The starting design is a nanobody of 120 residues, modelled against a beta/gamma crystallin 'Greek key' domain-containing protein from the coral Pocillopora. The target sequence may cover only one domain of that protein.

Target sequence: MPRALLNCGTSMADLAVSLHQEEEYQPPNGQLVKDDTPDLAAINLPIGARSIKVGRAAGGWKVFSKVNYQGNTGTVEQGKNYPNPKEMGLERDQAVMSLKRHGS

Starting design: QVQLQESGGGLVQPGGSLRLSCTASESIIGIALMGWYRQISGKERELVARINLADGNTDYSDSVKGRFTITRDNTKNTVYLQMNSLKRGDTAVYYCNANRVSDGRFSRIWGQGTQVTVSS

Modelled complex:
Amino acid sequence: MPRALLNCGTSMADLAVSLHQEEEYQPPNGQLVKDDTPDLAAINLPIGARSIKVGRAAGGWKVFSKVNYQGNTGTVEQGKNYPNPKEMGLERDQAVMSLKRHGS
Amino acid sequence: QVQLQESGGGLVQPGGSLRLSCTASESIIGIALMGWYRQISGKERELVARINLADGNTDYSDSVKGRFTITRDNTKNTVYLQMNSLKRGDTAVYYCNANRVSDGRFSRIWGQGTQVTVSS
């Protein structure tokens, strides 16, 4: 099976971070972001995200427990899924309220 | 101490309608999101509908879109779930919840649940 055929095309999800209100990627229809996002409440996540999926081509990101890149922070890597805040480097009773690309 | 009081569950035939209510027992400073989850027997709790209390935006699971409507009464700290065109697969315990983030901390309050049974 040619590798080129298996790797043709990149979906929007591959380039994005999928933000989920609940742990364990629930609900399964996450909010997709591709750009630095200073306030998850502004994109209809008023209590933030408690799990995320990082697209395989989305790059690395910093996540923050408060809006405007404030509060506790963690680092997440492309192609990985993070089922709860502690796996992202936050406290378990926190949520992602903002996120930005590494180096931005 | 904040509590959620649910009402409106019961037995209904397929195609019928029910309206669930959820009222907070006192002022809920910092509540950002209220919603309804359900637990079908033998399954995990799943989101049904949610409403952002700041701007009124709503979100629904795909299985209920077009049939269920969440609304709020800003004067009574109450949200409603209007359930139309009910199917046997909607049979579940329905739970209200309220969610807040304050100073970077998340907390959640659940109601006791109300049974909805769709049966001919």

Residues are numbered sequentially along each chain, not by an antibody scheme. The binder's A32 and L33 in CDR1 and N52 in CDR2 rest on the target's P46. In CDR3, N99, V101 and F106 gather around the target's I47, while D103, R105 and R108 form salt bridges with the target's K66, D93 and E22, respectively.

All structures and outcomes here are model predictions, and none has been checked by experiment. Every mutation is made in the binder, and each variant is built on and compared with the current lead, initially the starting design.

## Variant 1: R50L and G104R

The binder's R50, in CDR2, grazes the target's Q21. G104, in CDR3, lies lightly against the target's S65, K66, D93, Q94 and A95. Is the R50L/G104R variant predicted to enhance binding?

Result: No, it reduces predicted binding, and the model cannot place the binder with confidence. Arginine may be too large for the glycine's space, or the lost charge at position 50 may matter.

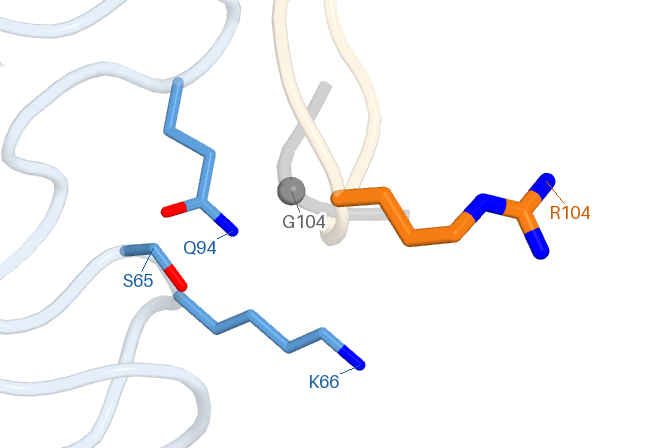
G104R, overlaid on the earlier design's pose near target S65, K66 and Q94, with the old side chain gray, the new one orange and target residues blue. The close-ups each come from a single predicted structure, whose polar contacts are dashed; the text follows the consensus of the predictions, so the two can differ.

## Variant 2: V101F

V101, in CDR3, nestles against the target's I47 and M97. Is predicted binding lower or higher after V101F?

Result: Lower, with no reliable pose. Phenylalanine is hydrophobic like valine but much larger, so this patch probably has limited room.

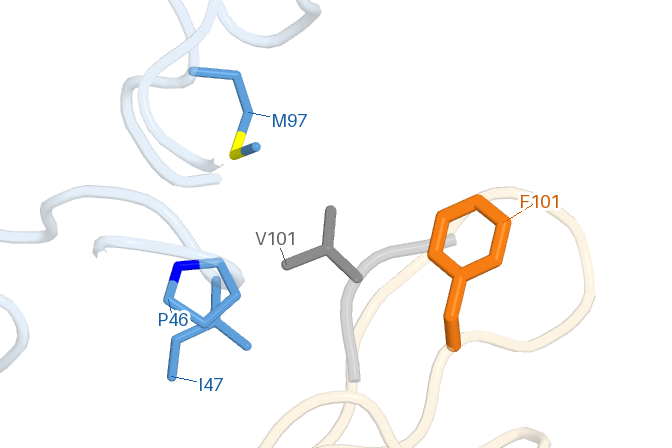
V101F, overlaid on the earlier design's pose near target P46, I47 and M97.

## Variant 3: R50D and G104W

The binder's R50, lightly touching the target's Q21, becomes acidic, and G104, beside the target's S65 and K66, gains a large ring. Compared with the current lead, does the R50D/G104W version have improved predicted binding?

Result: No, predicted binding declines, and the placement is uncertain. Charge reversal and added bulk are both plausible causes, and this pair cannot separate them.

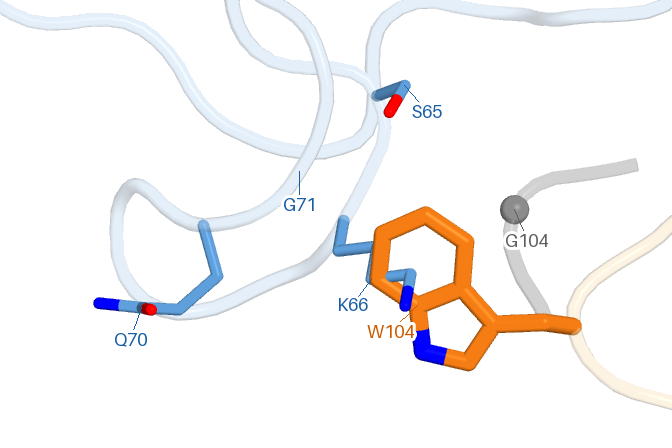
G104W, overlaid on the earlier design's pose near target S65, K66, Q70 and G71.

## Variant 4: A32G and N99M

A32, in CDR1, rests on the target's P46, and N99, in CDR3, lies against the target's I47. Is the A32G/N99M variant expected to enhance binding?

Result: Yes, it greatly enhances predicted binding and becomes the current lead. G32 only brushes P46, while M99 keeps the contact with I47. A flexible, nonpolar methionine plausibly suits isoleucine better than a polar amide does, although the glycine may also contribute.

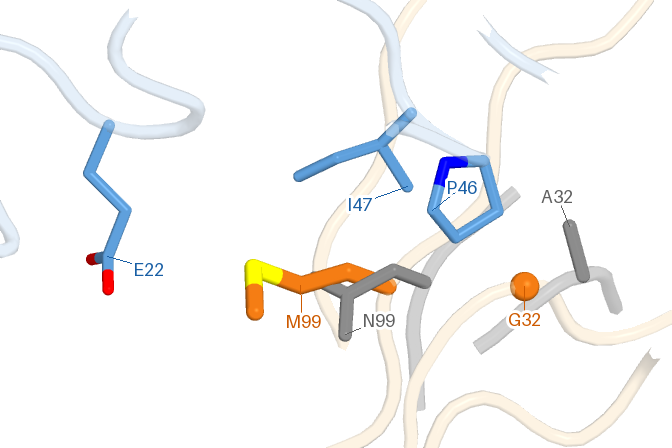
N99M and A32G, with target E22, P46 and I47.

## Variant 5: N52I

In the current lead, N52 of CDR2 hydrogen-bonds to the target's N44 and leans on its P46. Is modelled binding lower or higher after N52I?

Result: Much lower, and no dependable pose emerges. Isoleucine's branched side chain cannot form hydrogen bonds, which suggests that asparagine's shape and polarity both suit this spot.

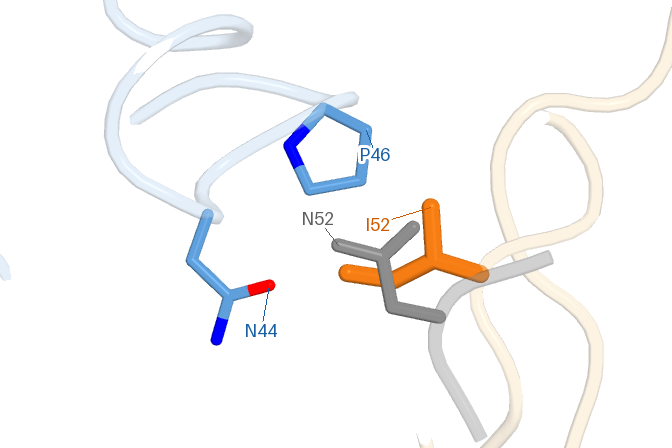
N52I, with target N44 and P46.

## Variant 6: D103Y

D103, in CDR3, forms a salt bridge with the target's K66. Set against the current lead, does the D103Y version show improved predicted binding?

Result: No, predicted binding declines sharply, leaving the pose unresolved. Tyrosine removes the negative charge facing the lysine and adds bulk, and either could unsettle the loop.

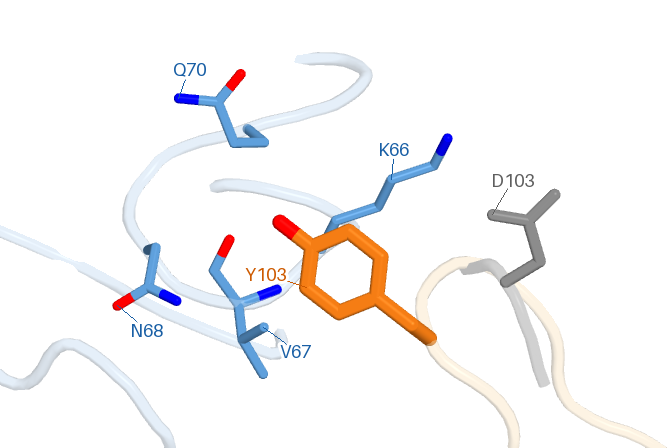
D103Y, overlaid on the earlier design's pose near target K66, V67, N68 and Q70.

## Variant 7: D103Q and R105K

D103 pairs with the target's K66, while its CDR3 neighbour R105 makes salt bridges with the target's E91 and D93. Does the D103Q/R105K variant enhance computed binding?

Result: No, it greatly reduces computed binding, and the binder finds no convincing position. Glutamine lacks aspartate's charge, and lysine lacks the broad guanidinium group with which arginine can span neighbouring acids. Either loss could be responsible.

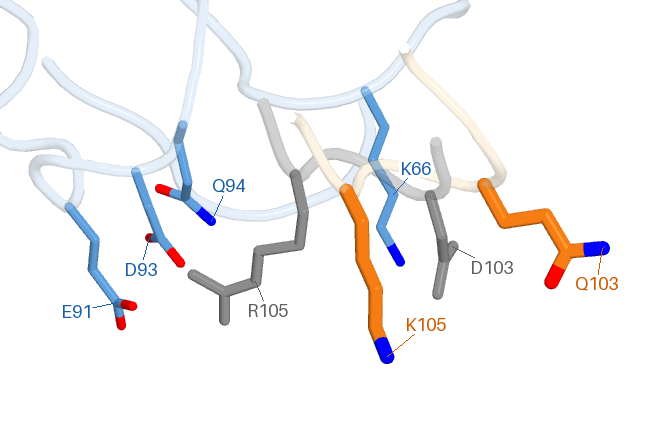
R105K and D103Q, overlaid on the earlier design's pose near target K66, E91, D93 and Q94.

## Variant 8: G32P and F106L

G32 skims the target's P46. F106, in CDR3, sits against the target's I47 and R50, and its backbone hydrogen-bonds to that of the target's D93. Is predicted binding lower or higher after G32P and F106L?

Result: Lower. P32 packs against P46 and L106 retains the phenylalanine's contacts, but there are costs elsewhere. The binder's R50 loses a salt bridge it makes with the target's E22 in the current lead, and V101 loses the target's M97. The binder's R108 also comes close to the like-charged R50 of the target. A stiffer CDR1 or a smaller side chain at 106 may shift the whole fit.

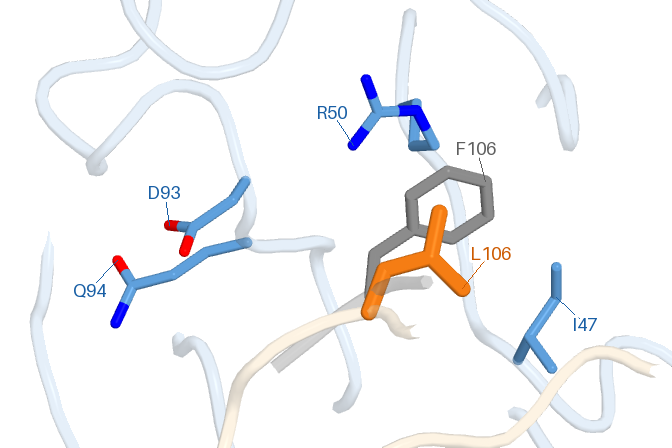
F106L, with target I47, R50, D93 and Q94.

## Variant 9: L53I

L53, in CDR2, has no lasting contact with the target. Compared with the current lead, is the L53I version predicted to bind better?

Result: Yes, predicted binding improves, and this variant becomes the current lead. I53 makes no steady contact either, and F106 loses its packing against the target's I47. The contacts do not explain the gain, though an effect on loop shape is possible.

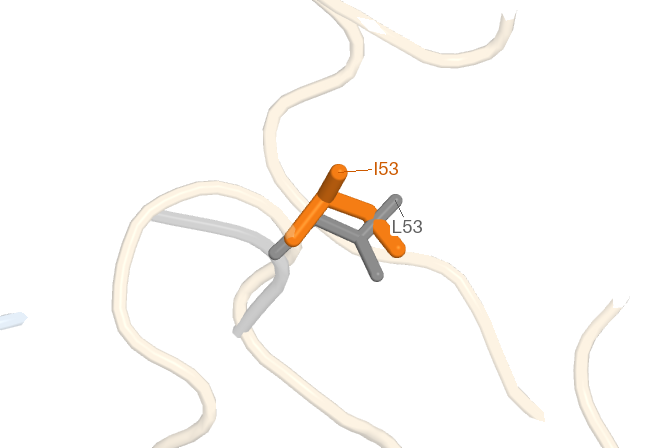
L53I, with no target residue near enough to be drawn.

## Variant 10: I29S and N52I

I29, in CDR1, makes no consistent target contact, whereas N52 hydrogen-bonds to the target's N44 and touches its P46. Is the I29S/N52I variant predicted to enhance binding?

Result: No, it strongly reduces predicted binding. S29 likewise stays off the target. I52 packs against N44 and P46 without the hydrogen bond, and the binder's N57 loses its contact with N44. Since N52I alone also brings a large drop, it is the likelier cause.

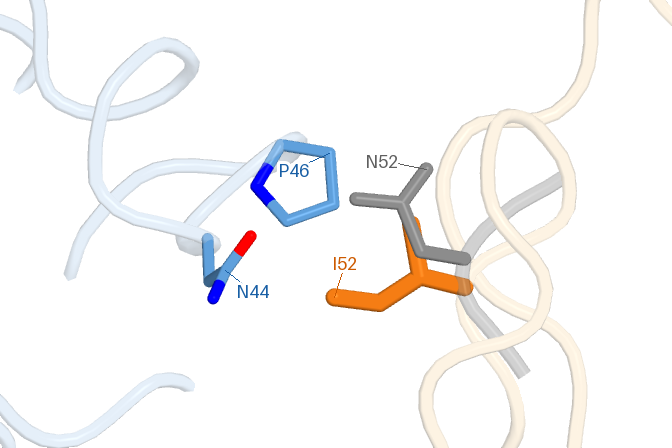
N52I, with target N44 and P46.

## Variant 11: N52I and R100W

Here the mutation of N52, partner of the target's N44 and P46, is combined with one at R100, which grazes the target's I47 from CDR3. Is computed binding lower or higher after N52I and R100W?

Result: Lower. I52 again packs without a hydrogen bond, and N57 again loses N44. W100 only brushes I47, but F106 gains packing against the target's I47 and Q94. The drop is smaller than in the other N52I variants, hinting that tryptophan partly compensates.

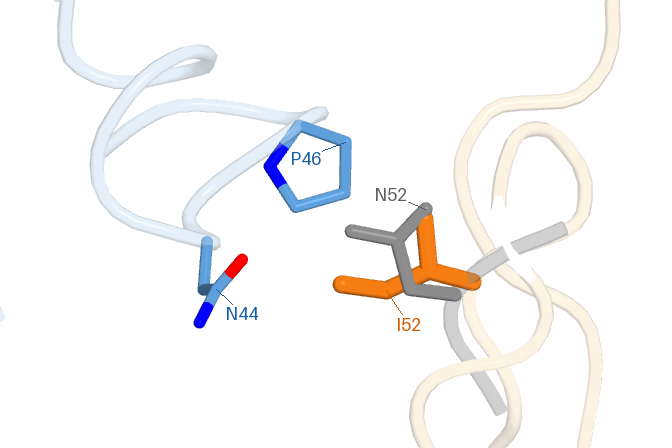
N52I, with target N44 and P46.

## Variant 12: N52R, V101I and R105Q

N52 contacts the target's N44 and P46, and V101 its I47 and M97. R105 pairs with the target's E91 and D93 and also lies against its Q94. Relative to the current lead, does the N52R/V101I/R105Q version have improved predicted binding?

Result: No, predicted binding falls steeply, and no trustworthy pose is found. Two contacting side chains grow and a third loses its charge, so no single mutation can be blamed.

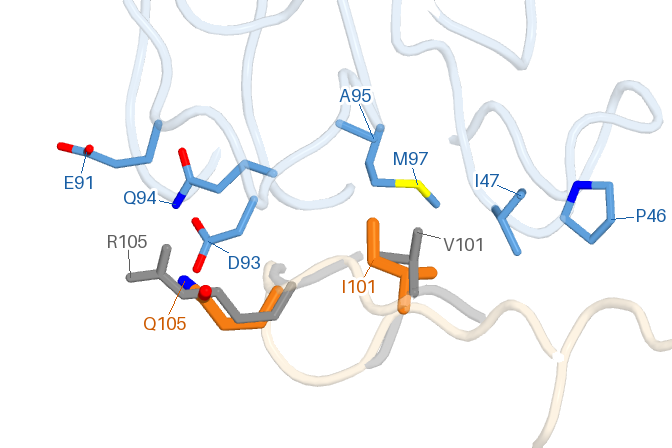
V101I and R105Q, with target P46, I47, E91, D93 and M97.

## Variant 13: R50T, N57D and G104L

In CDR2, the binder's R50 forms a salt bridge with the target's E22 and rests on its P27, while N57 touches the target's N44. G104 still skims the target's loops around K66 and Q94. Is the R50T/N57D/G104L variant expected to enhance binding?

Result: No, it greatly reduces predicted binding, and the pose becomes uncertain. Threonine cannot supply the salt bridge, aspartate brings a charge beside N44, and leucine may crowd the glycine's space. Any of these could contribute.

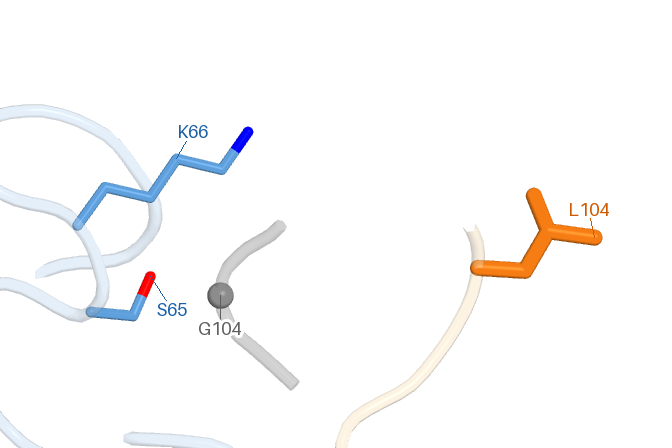
G104L, overlaid on the earlier design's pose near target S65 and K66.

## Variant 14: G32Y and G104A

G32 lightly touches the target's P46 and I47, and G104 does the same around its K66 and Q94. Is modelled binding lower or higher after G32Y and G104A?

Result: Far lower, with no confident placement. Tyrosine may not fit beside P46, and even alanine could disturb a backbone turn that depends on glycine. Neither effect is isolated.

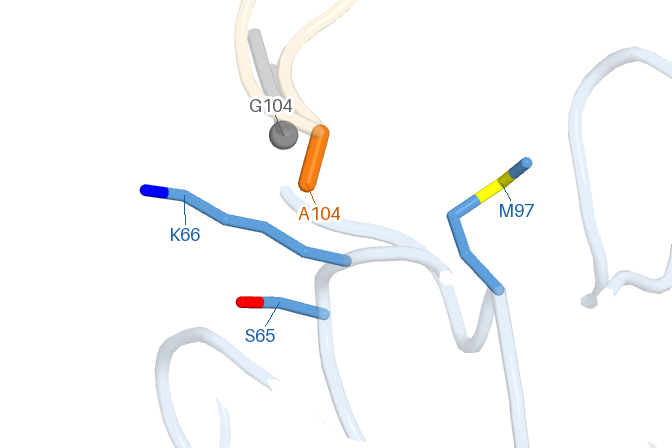
G104A, with target S65, K66 and M97.

## Variant 15: D55N, R100W and S102R

D55, in CDR2, just reaches the target's N44. In CDR3, R100 grazes the target's I47, and S102 has no steady contact. Compared with the current lead, does the D55N/R100W/S102R version have improved predicted binding?

Result: Yes, predicted binding improves, and all three mutations pass into the current lead. N55 hydrogen-bonds to N44, as N57 now does too, probably helped by amides being able to both donate and accept hydrogen bonds. W100 only brushes I47 and R102 makes no steady contact, but F106 regains I47, as in the other R100W variant. The credit cannot be assigned to one mutation.

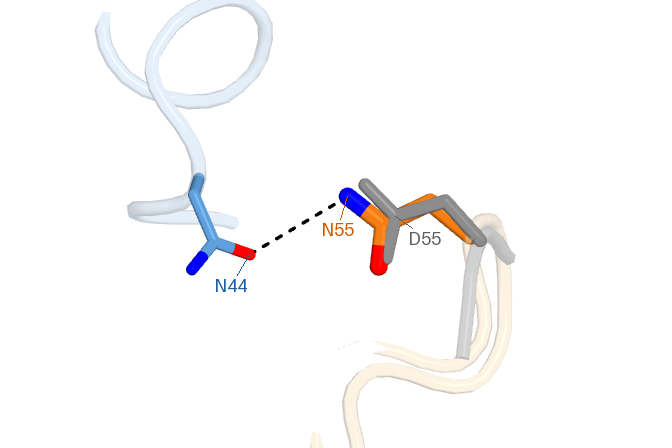
D55N, with target N44.

## Variant 16: L33N and N52R

L33, in CDR1, covers the target's P46 and I47, while N52 hydrogen-bonds to the target's N44 and touches P46. Is the L33N/N52R variant predicted to enhance binding?

Result: No, it greatly reduces predicted binding. N33 gives up the hydrophobic packing for a hydrogen bond to the target's Q21. R52 hydrogen-bonds to N44, including its backbone, and packs against N44 and P46. However, the binder's R50 loses its salt bridge with the target's E22, and N57 no longer packs against N44. The new hydrogen bonds apparently cannot make up for these losses.

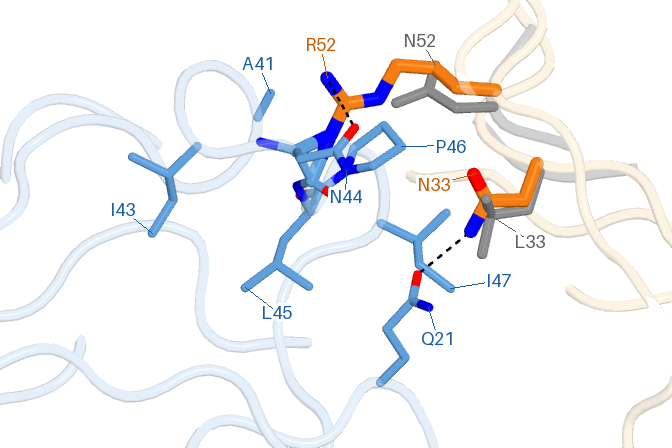
N52R and L33N, with target Q21, N44, P46 and I47.

## What this target wants from a binder

The best design is variant 15, which carries A32G, L53I, D55N, N99M, R100W and S102R. It has a confidently modelled interface and is predicted to bind far better than the starting design.

Final design: QVQLQESGGGLVQPGGSLRLSCTASESIIGIGLMGWYRQISGKERELVARINIANGNTDYSDSVKGRFTITRDNTKNTVYLQMNSLKRGDTAVYYCNAMWVRDGRFSRIWGQGTQVTVSS

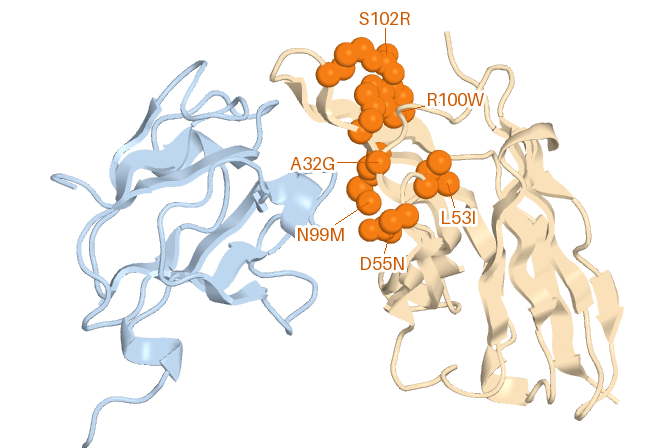
The final complex, with the target pale blue, the binder pale orange and the side chains that differ from the start shown as orange spheres.

The predictions favor a snug hydrophobic centre. The binder's L33, M99, V101 and F106 surround the target's I47, with L33 also reaching P46 and V101 reaching M97. Beside this patch, they favor small, neutral amides at binder positions 52, 55 and 57, each hydrogen-bonded to the target's N44.

Around the centre, the favored design meets acids with arginines. The binder's R50 and R108 pair with the target's E22, which also hydrogen-bonds to framework residue Y37. The binder's R105 pairs with the target's D93, whose backbone bonds to that of F106. Aspartate also appears preferred at binder position 103, although its salt bridge to the target's K66 is not among the final design's main contacts. Isoleucine is favored over leucine at 53, for reasons the contacts do not reveal.

The clearest mutations to avoid, each predicted to weaken binding on its own, are N52I, V101F and D103Y. Every variant that replaces the binder's G32, L33, R50, G104, R105 or F106 also fares worse, although always with accompanying mutations. Overall, the predictions favor keeping those glycines and charge pairs, and choosing side chains that fit without displacing their neighbours' contacts.